The starting design is a 64-residue helical minibinder, modelled against a mostly helical patch on a DUF4116 domain-containing protein from Polarella glacialis.

Target sequence: MGLCASSGTGQSKHLTQEQWHEKQALLADLRRDGTLLRHAPAARREDREVVLVAVAQNGLALAHAAAALRAEPEVVMLAVRQNGLALQYAAEALRKDYAVVQAAARQNADSLHYAAPELKHTDLKELRLRQASQASQSLRLPGPLFSPPGRGPRQGGA

Starting binder: MSRLLRIVKRQAEGLTELAAIAVLFYVMARAYESGGDITPEEFEETTRWLDELEAEARRKEAAQ

The two are predicted to dock like this:
């Protein structure tokens, strides 16, 4: 007589009541100290909600997240917004991602150390160029009392 | 973007709000980089507004 243990949940989405309570206790602990993620079981370090709670409290907890979550922009953005140095733990593709690197550098410019080589000197210069462009737009010349080179007062319908 | 914020907020309290804000930063920065519908002025204003929301959400978390 074979005992087919068909009651085992091979798939991960359903937590037992005990597992659910364990998860809730972990979440409460992580809200106080995200680095405790390093001691969590592998299943919890693959759990997006658990990792988000941990990195929100301490972005460096990203080091302890499963590799798949270190490749998720949403998780990494939350981490680098909390601590830009968390960029070092992001997947390579995200260390090449301007949006992620910009967010990390805004939090801590030293995070550019961990950006992909092509982005290591970009953030501050590009931010200044955009700010200068906005200022230039705000300084547009007034209307017809000023005659710019190459053109007299505008005569179009208006 | 506001749709993503609503979905995430329904799942948890202040920490879900922080995650939603991070998502909004990412989506906005990606749209800006690609030359989408976000002007430099809108990008800067939205960034400042999201910074304020994040600071408030973090204060709420610290008070819990």
């Amino acid at each position: 007589m074979g005992l087919c243990a068909s009651s085992g949940t091979g798939q991960s989405k359903h937590l037992t009541q005990e597992q659910w309570h364990e998860k809730q206790a972990l979440l409460a602990d992580l809200r106080r100290d995200g680095t405790l993620l390093r001691h969590a079981p592998a299943a919890r370090r693959e759990d997006r909600e658990v990792v988000l709670v941990a990195v929100a409290q301490n972005g460096l907890a990203l080091a302890h997240a499963a590799a798949a979550l270190r490749a998720e922009p949403e998780v990494v953005m939350l981490a680098v917004r909390q601590n830009g140095l968390a960029l070092q733990y992001a997947a390579e593709a995200l260390r090449k991602d301007y949006a992620v690197v910009q967010a990390a550098a805004r939090q801590n410019a030293d995070s550019l150390h961990y950006a992909a080589p092509e982005l290591k000197h970009t953030d501050l210069k590009e931010l200044r160029l955009r700010q200068a462009s906005q200022a230039s737009q705000s300084l547009r010349l007034p209307g017809p009392l000023f005659s710019p080179p190459g053109r007299g007062p505008r005569q179009g319908g208006a | 973007m506001s749709r993503l914020l609503r979905i995430v907020k329904r799942q948890a309290e202040g920490l879900t709000e922080l995650a939603a804000i991070a998502v909004l930063f990412y989506v906005m920065a990606r749209a800006y980089e690609s030359g989408g519908d976000i002007t430099p002025e809108e990008f800067e204003e939205t960034t400042r507004w999201l910074d304020e929301l994040e600071a408030e959400a973090r204060r709420k978390e610290a008070a819990q």

The binder's second helix lays A22, F25 and Y26 around the target's M77, with Y26 and R30 reaching the target's loop residue D97. Its third helix presents D51 and E54 to a basic patch formed by the target's R81 and R106. All structures and outcomes here are computed, and none has been measured. Each round mutates the binder and is compared with the parent, the best design up to that point.

Round 1 changes T to A at position 47, where the third-helix threonine just grazes target R106. Computed binding goes down sharply, and the variant cannot be placed reliably. So light a contact hardly explains the loss, though the threonine may help seat the helix beside the target's arginines.

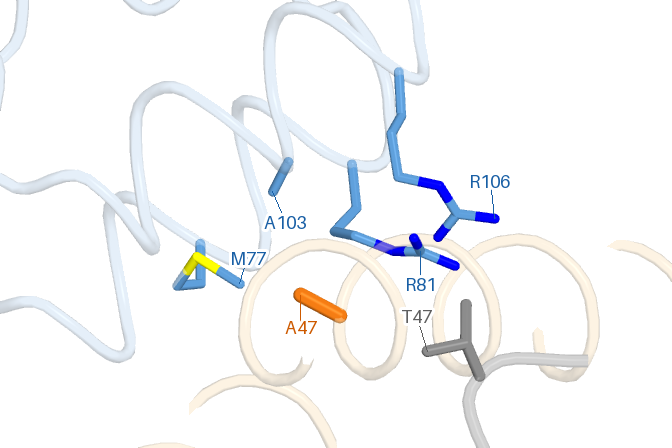
T to A at position 47 near target M77, R81, A103 and R106, with the old side chain gray, the new one orange and target residues blue. Each close-up shows one of several predicted models, with close polar atoms joined by dashes; the text counts only contacts that most of the models share.

Round 2 makes R to T at position 58. This third-helix arginine hydrogen bonds to the backbone of target A56 and rests against target Q82. The variant scores below the parent, with an uncertain placement. Threonine is probably too short to reach that backbone.

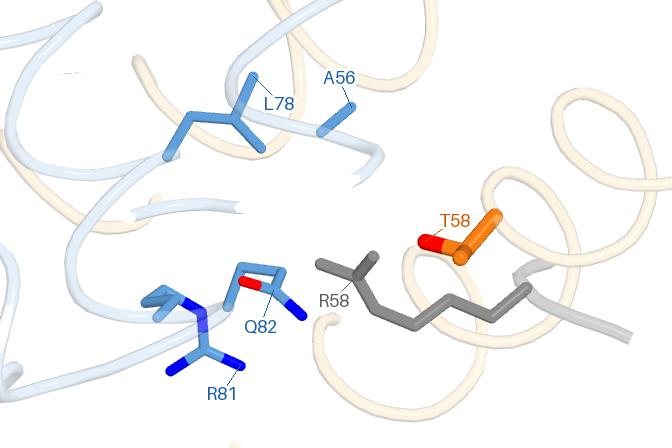
R to T at position 58, with target A56, L78, R81 and Q82.

Round 3 combines L to W at position 15, Y to K at position 26 and Y to Q at position 32. The loop leucine touches target V53. Y26 lies across target P73, M77, D97, A99 and V100 and hydrogen bonds to D97, while Y32 leans on and hydrogen bonds to target R130. The trio is predicted to bind far worse, and no dependable arrangement emerges. Losing the broad ring of Y26 is the obvious suspect, but the effects cannot be separated.

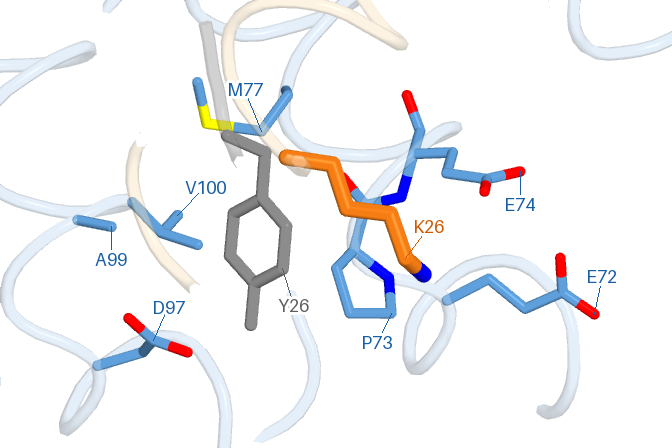
Y to K at position 26, with target residues including P73, M77, D97, A99 and V100.

In round 4 the mutation is E to I at position 33, on the second helix. The glutamate sits against target Y98, close to the like charge of target D97. The design ranks lower, and its docking is unclear. Removing the charge is apparently not enough, and a branched hydrophobic side chain may fit poorly beside these polar groups.

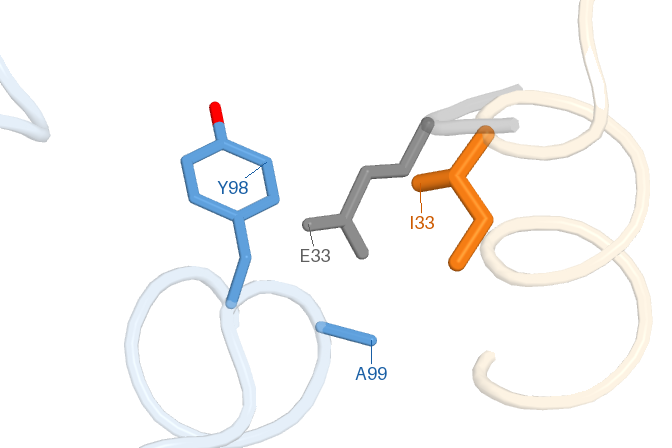
E to I at position 33, with target Y98 and A99.

Round 5 tries A to Y at position 22, where the second-helix alanine nestles against target M77 and L78. It is predicted to be severely damaging, and the model finds no convincing fit. The helices probably approach too closely here to admit a ring.

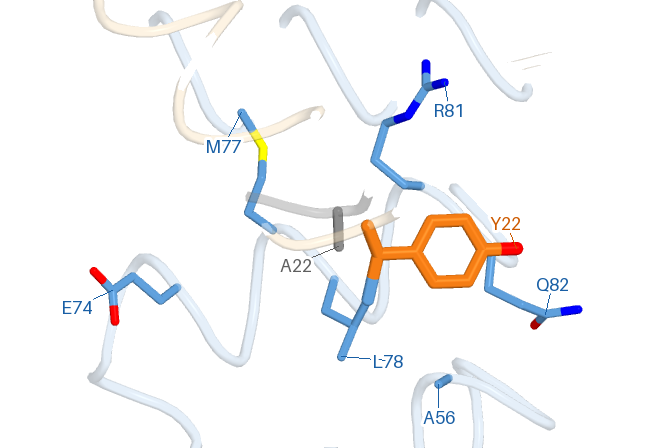
A to Y at position 22, with target residues including M77, L78 and R81.

Round 6 brings L to F at position 15, A to V at position 19 and R to P at position 58. The old residues respectively touch target V53, brush target L78, and engage target A56 and Q82. The variant scores far below the parent and has no well-defined placement. Proline cannot make the arginine's hydrogen bond and tends to break helices, although the added bulk at the other positions could also contribute.

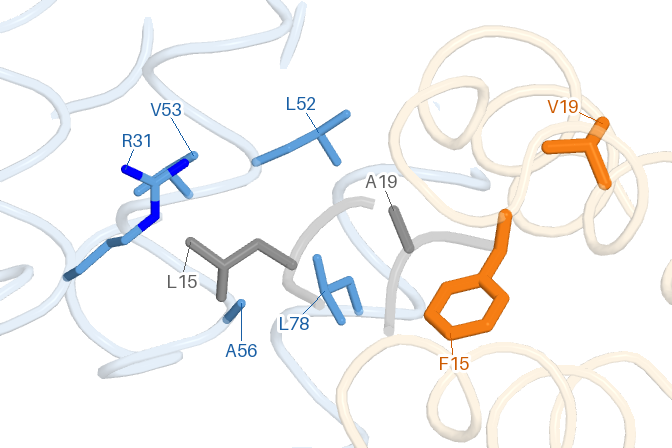
L to F at position 15 and A to V at position 19, with target residues including L52, V53 and L78.

Round 7 alters the third helix with E to L at position 41, F to L at position 43 and E to M at position 54. E41 skims target Q134, F43 rests on target Q102, and E54 lies along target R81 in a salt bridge. Computed binding goes down steeply, leaving the complex unresolved. Methionine cannot pair with an arginine's charge, a plausible cause that this combination does not isolate.

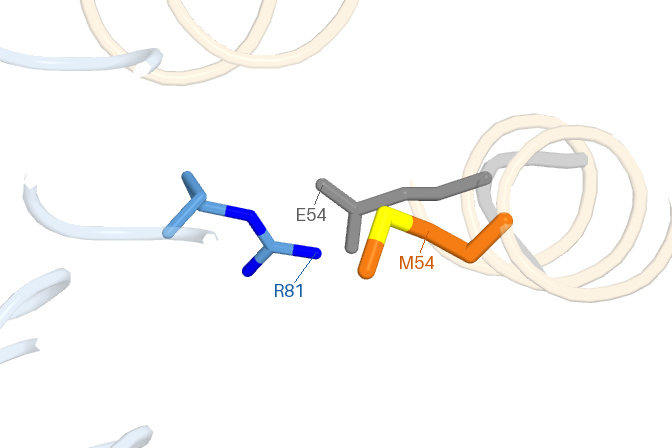
E to M at position 54, with target R81.

Round 8 pairs A to W at position 22 and A to M at position 29 with E to Q at position 44. The alanines face target M77 and L78, and target A99, respectively; the glutamate only brushes target Q131 and Q134. This design ranks much lower, without a trustworthy binding mode. Tryptophan probably crowds position 22 as tyrosine seems to, though the other mutations may share the blame.

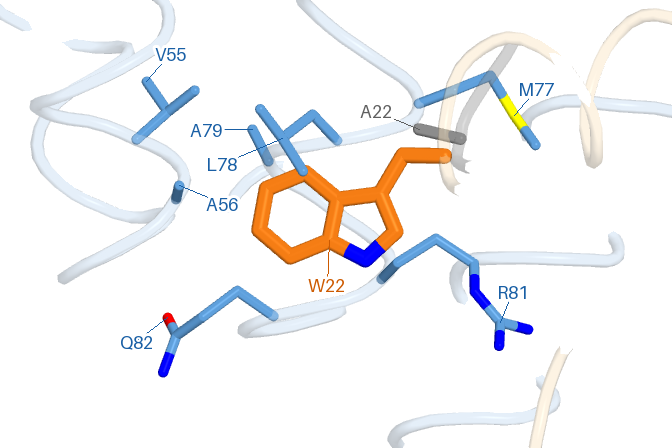
A to W at position 22, with target residues including A56, M77, L78 and R81.

Round 9 is Y to D at position 32, replacing the second-helix ring that lies against and hydrogen bonds to target R130. The variant is predicted to bind much worse, and its position on the target is uncertain. An acid near an arginine sounds attractive, but aspartate is short, offers little packing surface and favors helices poorly, any of which could outweigh its charge.

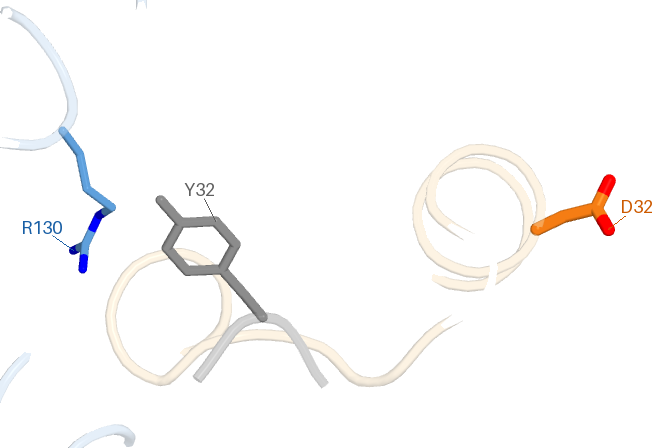
Y to D at position 32, with target R130.

Round 10 makes A to V at position 19, V to K at position 23 and P to S at position 40. V23 sits against target E74, while A19 and P40 lightly touch target L78 and Q134, respectively. The result scores well below the parent, a large drop, and cannot be docked with confidence. Any attraction between the new lysine and target E74 fails to rescue the set, and the contacts do not single out a cause.

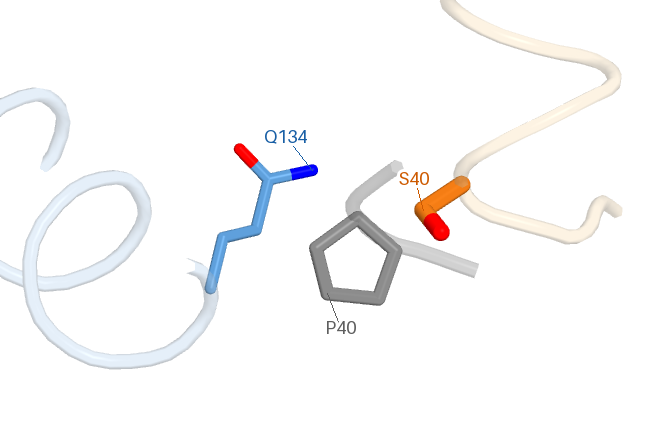
P to S at position 40, with target Q134.

Round 11 changes E to K at position 41, which makes only glancing contact with target Q134. The mutation is predicted to be tolerated, ranking about level with the parent, which stays in place. The lysine finds no lasting partner on the target, so charge at this peripheral position seems to matter little.

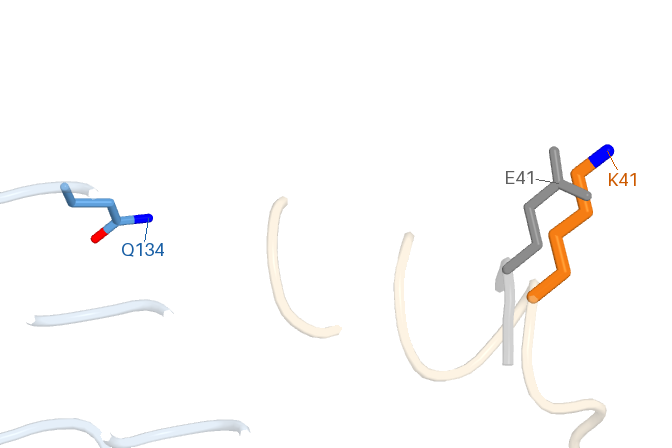
E to K at position 41, with target Q134.

Round 12 makes E to K at position 33, the glutamate that lies against target Y98 and near target D97. Computed binding goes up, and this becomes the parent. The lysine keeps the contact with Y98, the binder shifts, and its R58 leaves target Q82. The like-charge pairing is gone, but isoleucine removes that too and ranks lower. The gain therefore probably needs lysine's positive charge or flexible chain, although no salt bridge to D97 appears.

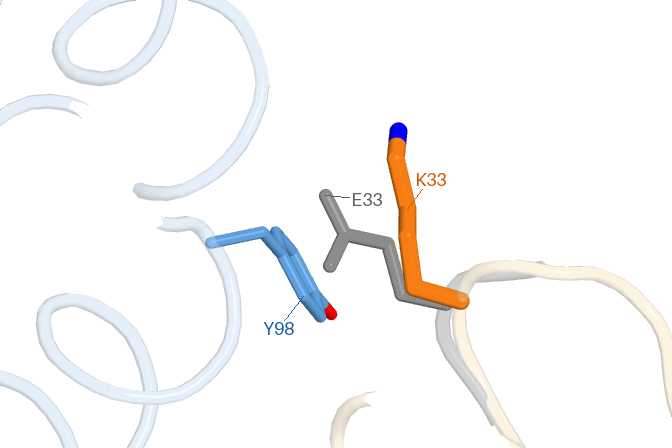
E to K at position 33, with target Y98.

Round 13 is A to G at position 20, a second-helix residue with no persistent target contact. The variant ranks higher and is carried forward with K33. Glycine makes no contact either, but the binder moves so that its L18 meets target L78 and its R58 regains target Q82. The benefit looks indirect, perhaps from letting the helix settle differently.

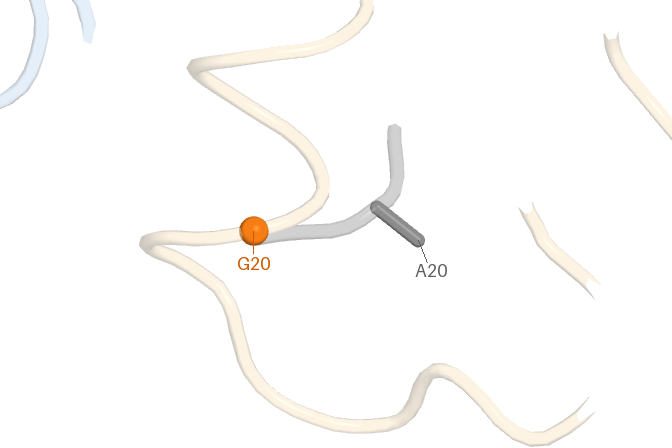
A to G at position 20, with no target residue near enough to be drawn.

Round 14 combines R to E at position 10, V to A at position 23 and V to S at position 27. Of these, only V23 has a regular partner, target E74. The combination is predicted to be strongly damaging. A23 still touches E74, S27 grazes target F146 and E10 stays clear, while a shift takes binder R58 off target Q82. These modest changes do not explain the size of the loss; weaker packing within the binder is one possibility.

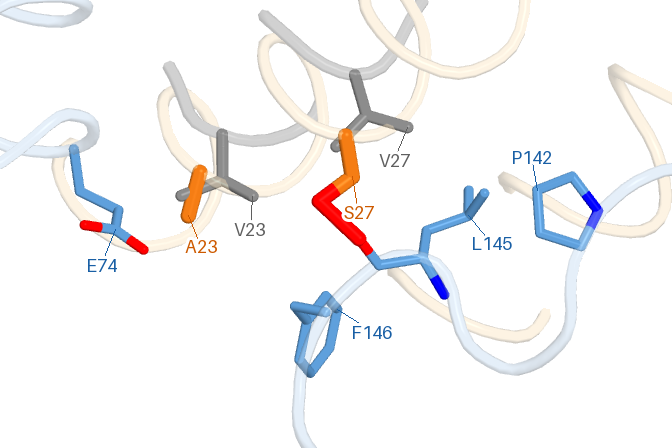
V to A at position 23 and V to S at position 27, with target E74, P142, L145 and F146.

Round 15 makes E to D at position 17, a loop residue that does not consistently reach the target. It scores below the parent. The aspartate also stays out of contact, but the binder shifts and its L18 loses target L78. The shorter side chain may alter how the loop leads into the second helix.

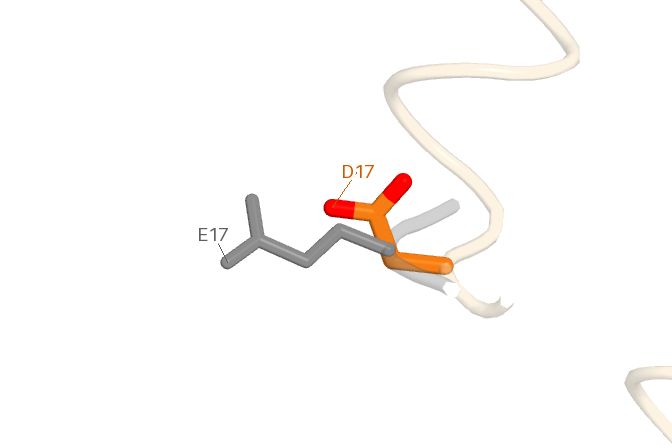
E to D at position 17, with no target residue within drawing range.

Round 16 introduces R to W at position 3, R to Y at position 10 and A to M at position 22. The first-helix arginines have no stable target contacts, and the alanine sits against target M77 and L78. The design is predicted to bind far worse. It docks differently: W3 lies against target E49 and V53 and hydrogen bonds to E49, Y10 finds no partner, and M22 merely brushes target A132. This again fits crowding at position 22, though the new aromatics may also draw the binder away.

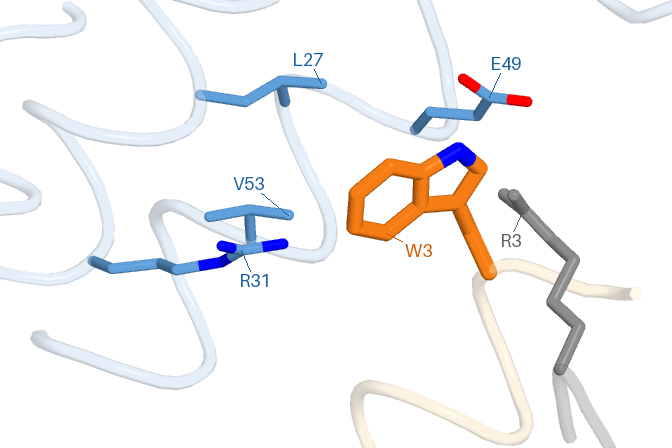
R to W at position 3, with target L27, R31, E49 and V53.

Round 17 changes E to K at position 54, the third-helix glutamate salt-bridged to target R81. Computed binding goes down heavily, and no reliable complex is found. Lysine would turn an attraction into a repulsion, and together with the earlier methionine variant this suggests that the position needs its acid.

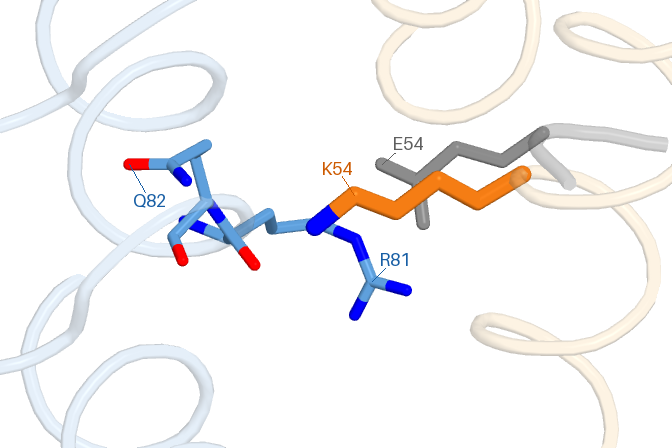
E to K at position 54, with target R81 and Q82.

Round 18 tries I to V at position 38, in the loop between the second and third helices and without regular target contact. The variant ranks lower. Valine does not engage the target either, and the binder shifts, separating its L18 from target L78. Any effect probably runs through the binder's own packing.

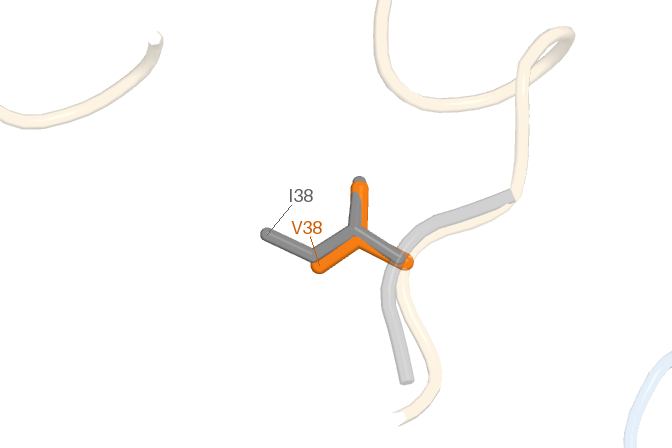
I to V at position 38, with no target residue close enough to show.

Round 19 combines A to G at position 29, D to N at position 37 and I to V at position 38. The second-helix alanine rests on target A99, and neither loop residue holds a target contact. The set is predicted to be advantageous, and all of it is kept. G29 lightly touches target Y98 and A99, the loop residues remain unengaged, and a shift brings binder Y32 onto target Y98. Binder L18 loses target L78 here too, so that contact seems dispensable. Since valine alone ranks lower, the gain presumably involves the glycine, the asparagine or the combination, perhaps through a closer approach of the helix or reduced negative charge.

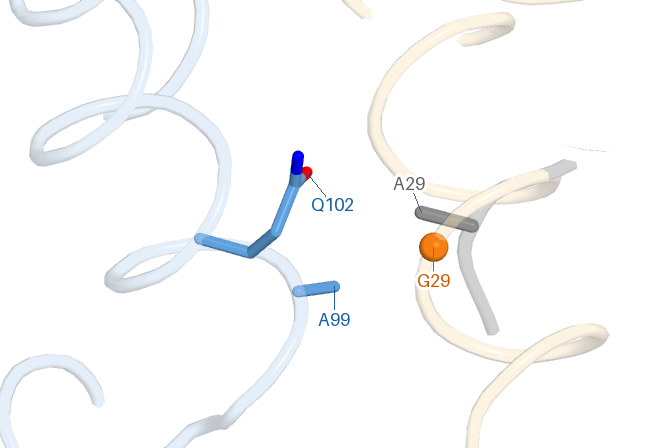
A to G at position 29, with target A99 and Q102.

That design is the best overall, carrying G20, G29, K33, N37 and V38. It scores far above the start, and its interface is predicted with confidence.

Final binder: MSRLLRIVKRQAEGLTELAGIAVLFYVMGRAYKSGGNVTPEEFEETTRWLDELEAEARRKEAAQ

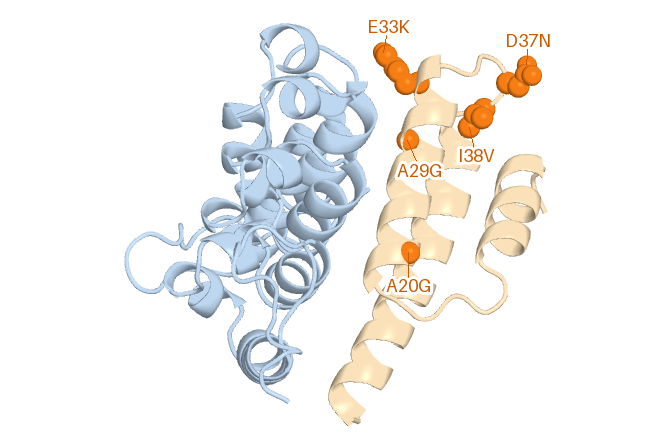
The whole final complex, with the target pale blue, the binder pale orange and side chains that differ from the start as orange spheres.

The predictions favor a binder whose second helix fits closely against this target. Position 22 should stay small against target M77 and L78, flanked by A19 on target L52 and V23 on target E74. The modelled interface centers on a tyrosine at 26, covering target P73, M77, A99 and V100 and hydrogen bonding to target D97, which also forms a salt bridge with binder R30. Beside target Y98, the preferred residues are tyrosine at 32 and lysine at 33. Glycine is favored at 20, and at 29 within the combination tested.

On the third helix, the predictions favor acids facing the target's arginines: D51 pairs with R81 and R106, and E54 with R81, which binder F25 also contacts. They favor keeping threonine at 47 against target R106 and a long arginine at 58 to reach the backbone of target A56, while F43 rests on target Q102. They disfavor bulk at 22, aspartate at 32, isoleucine at 33, lysine at 54 and shortening at 47 or 58. Even conservative loop mutations away from the target can lower predicted binding, apparently by changing how the helices sit.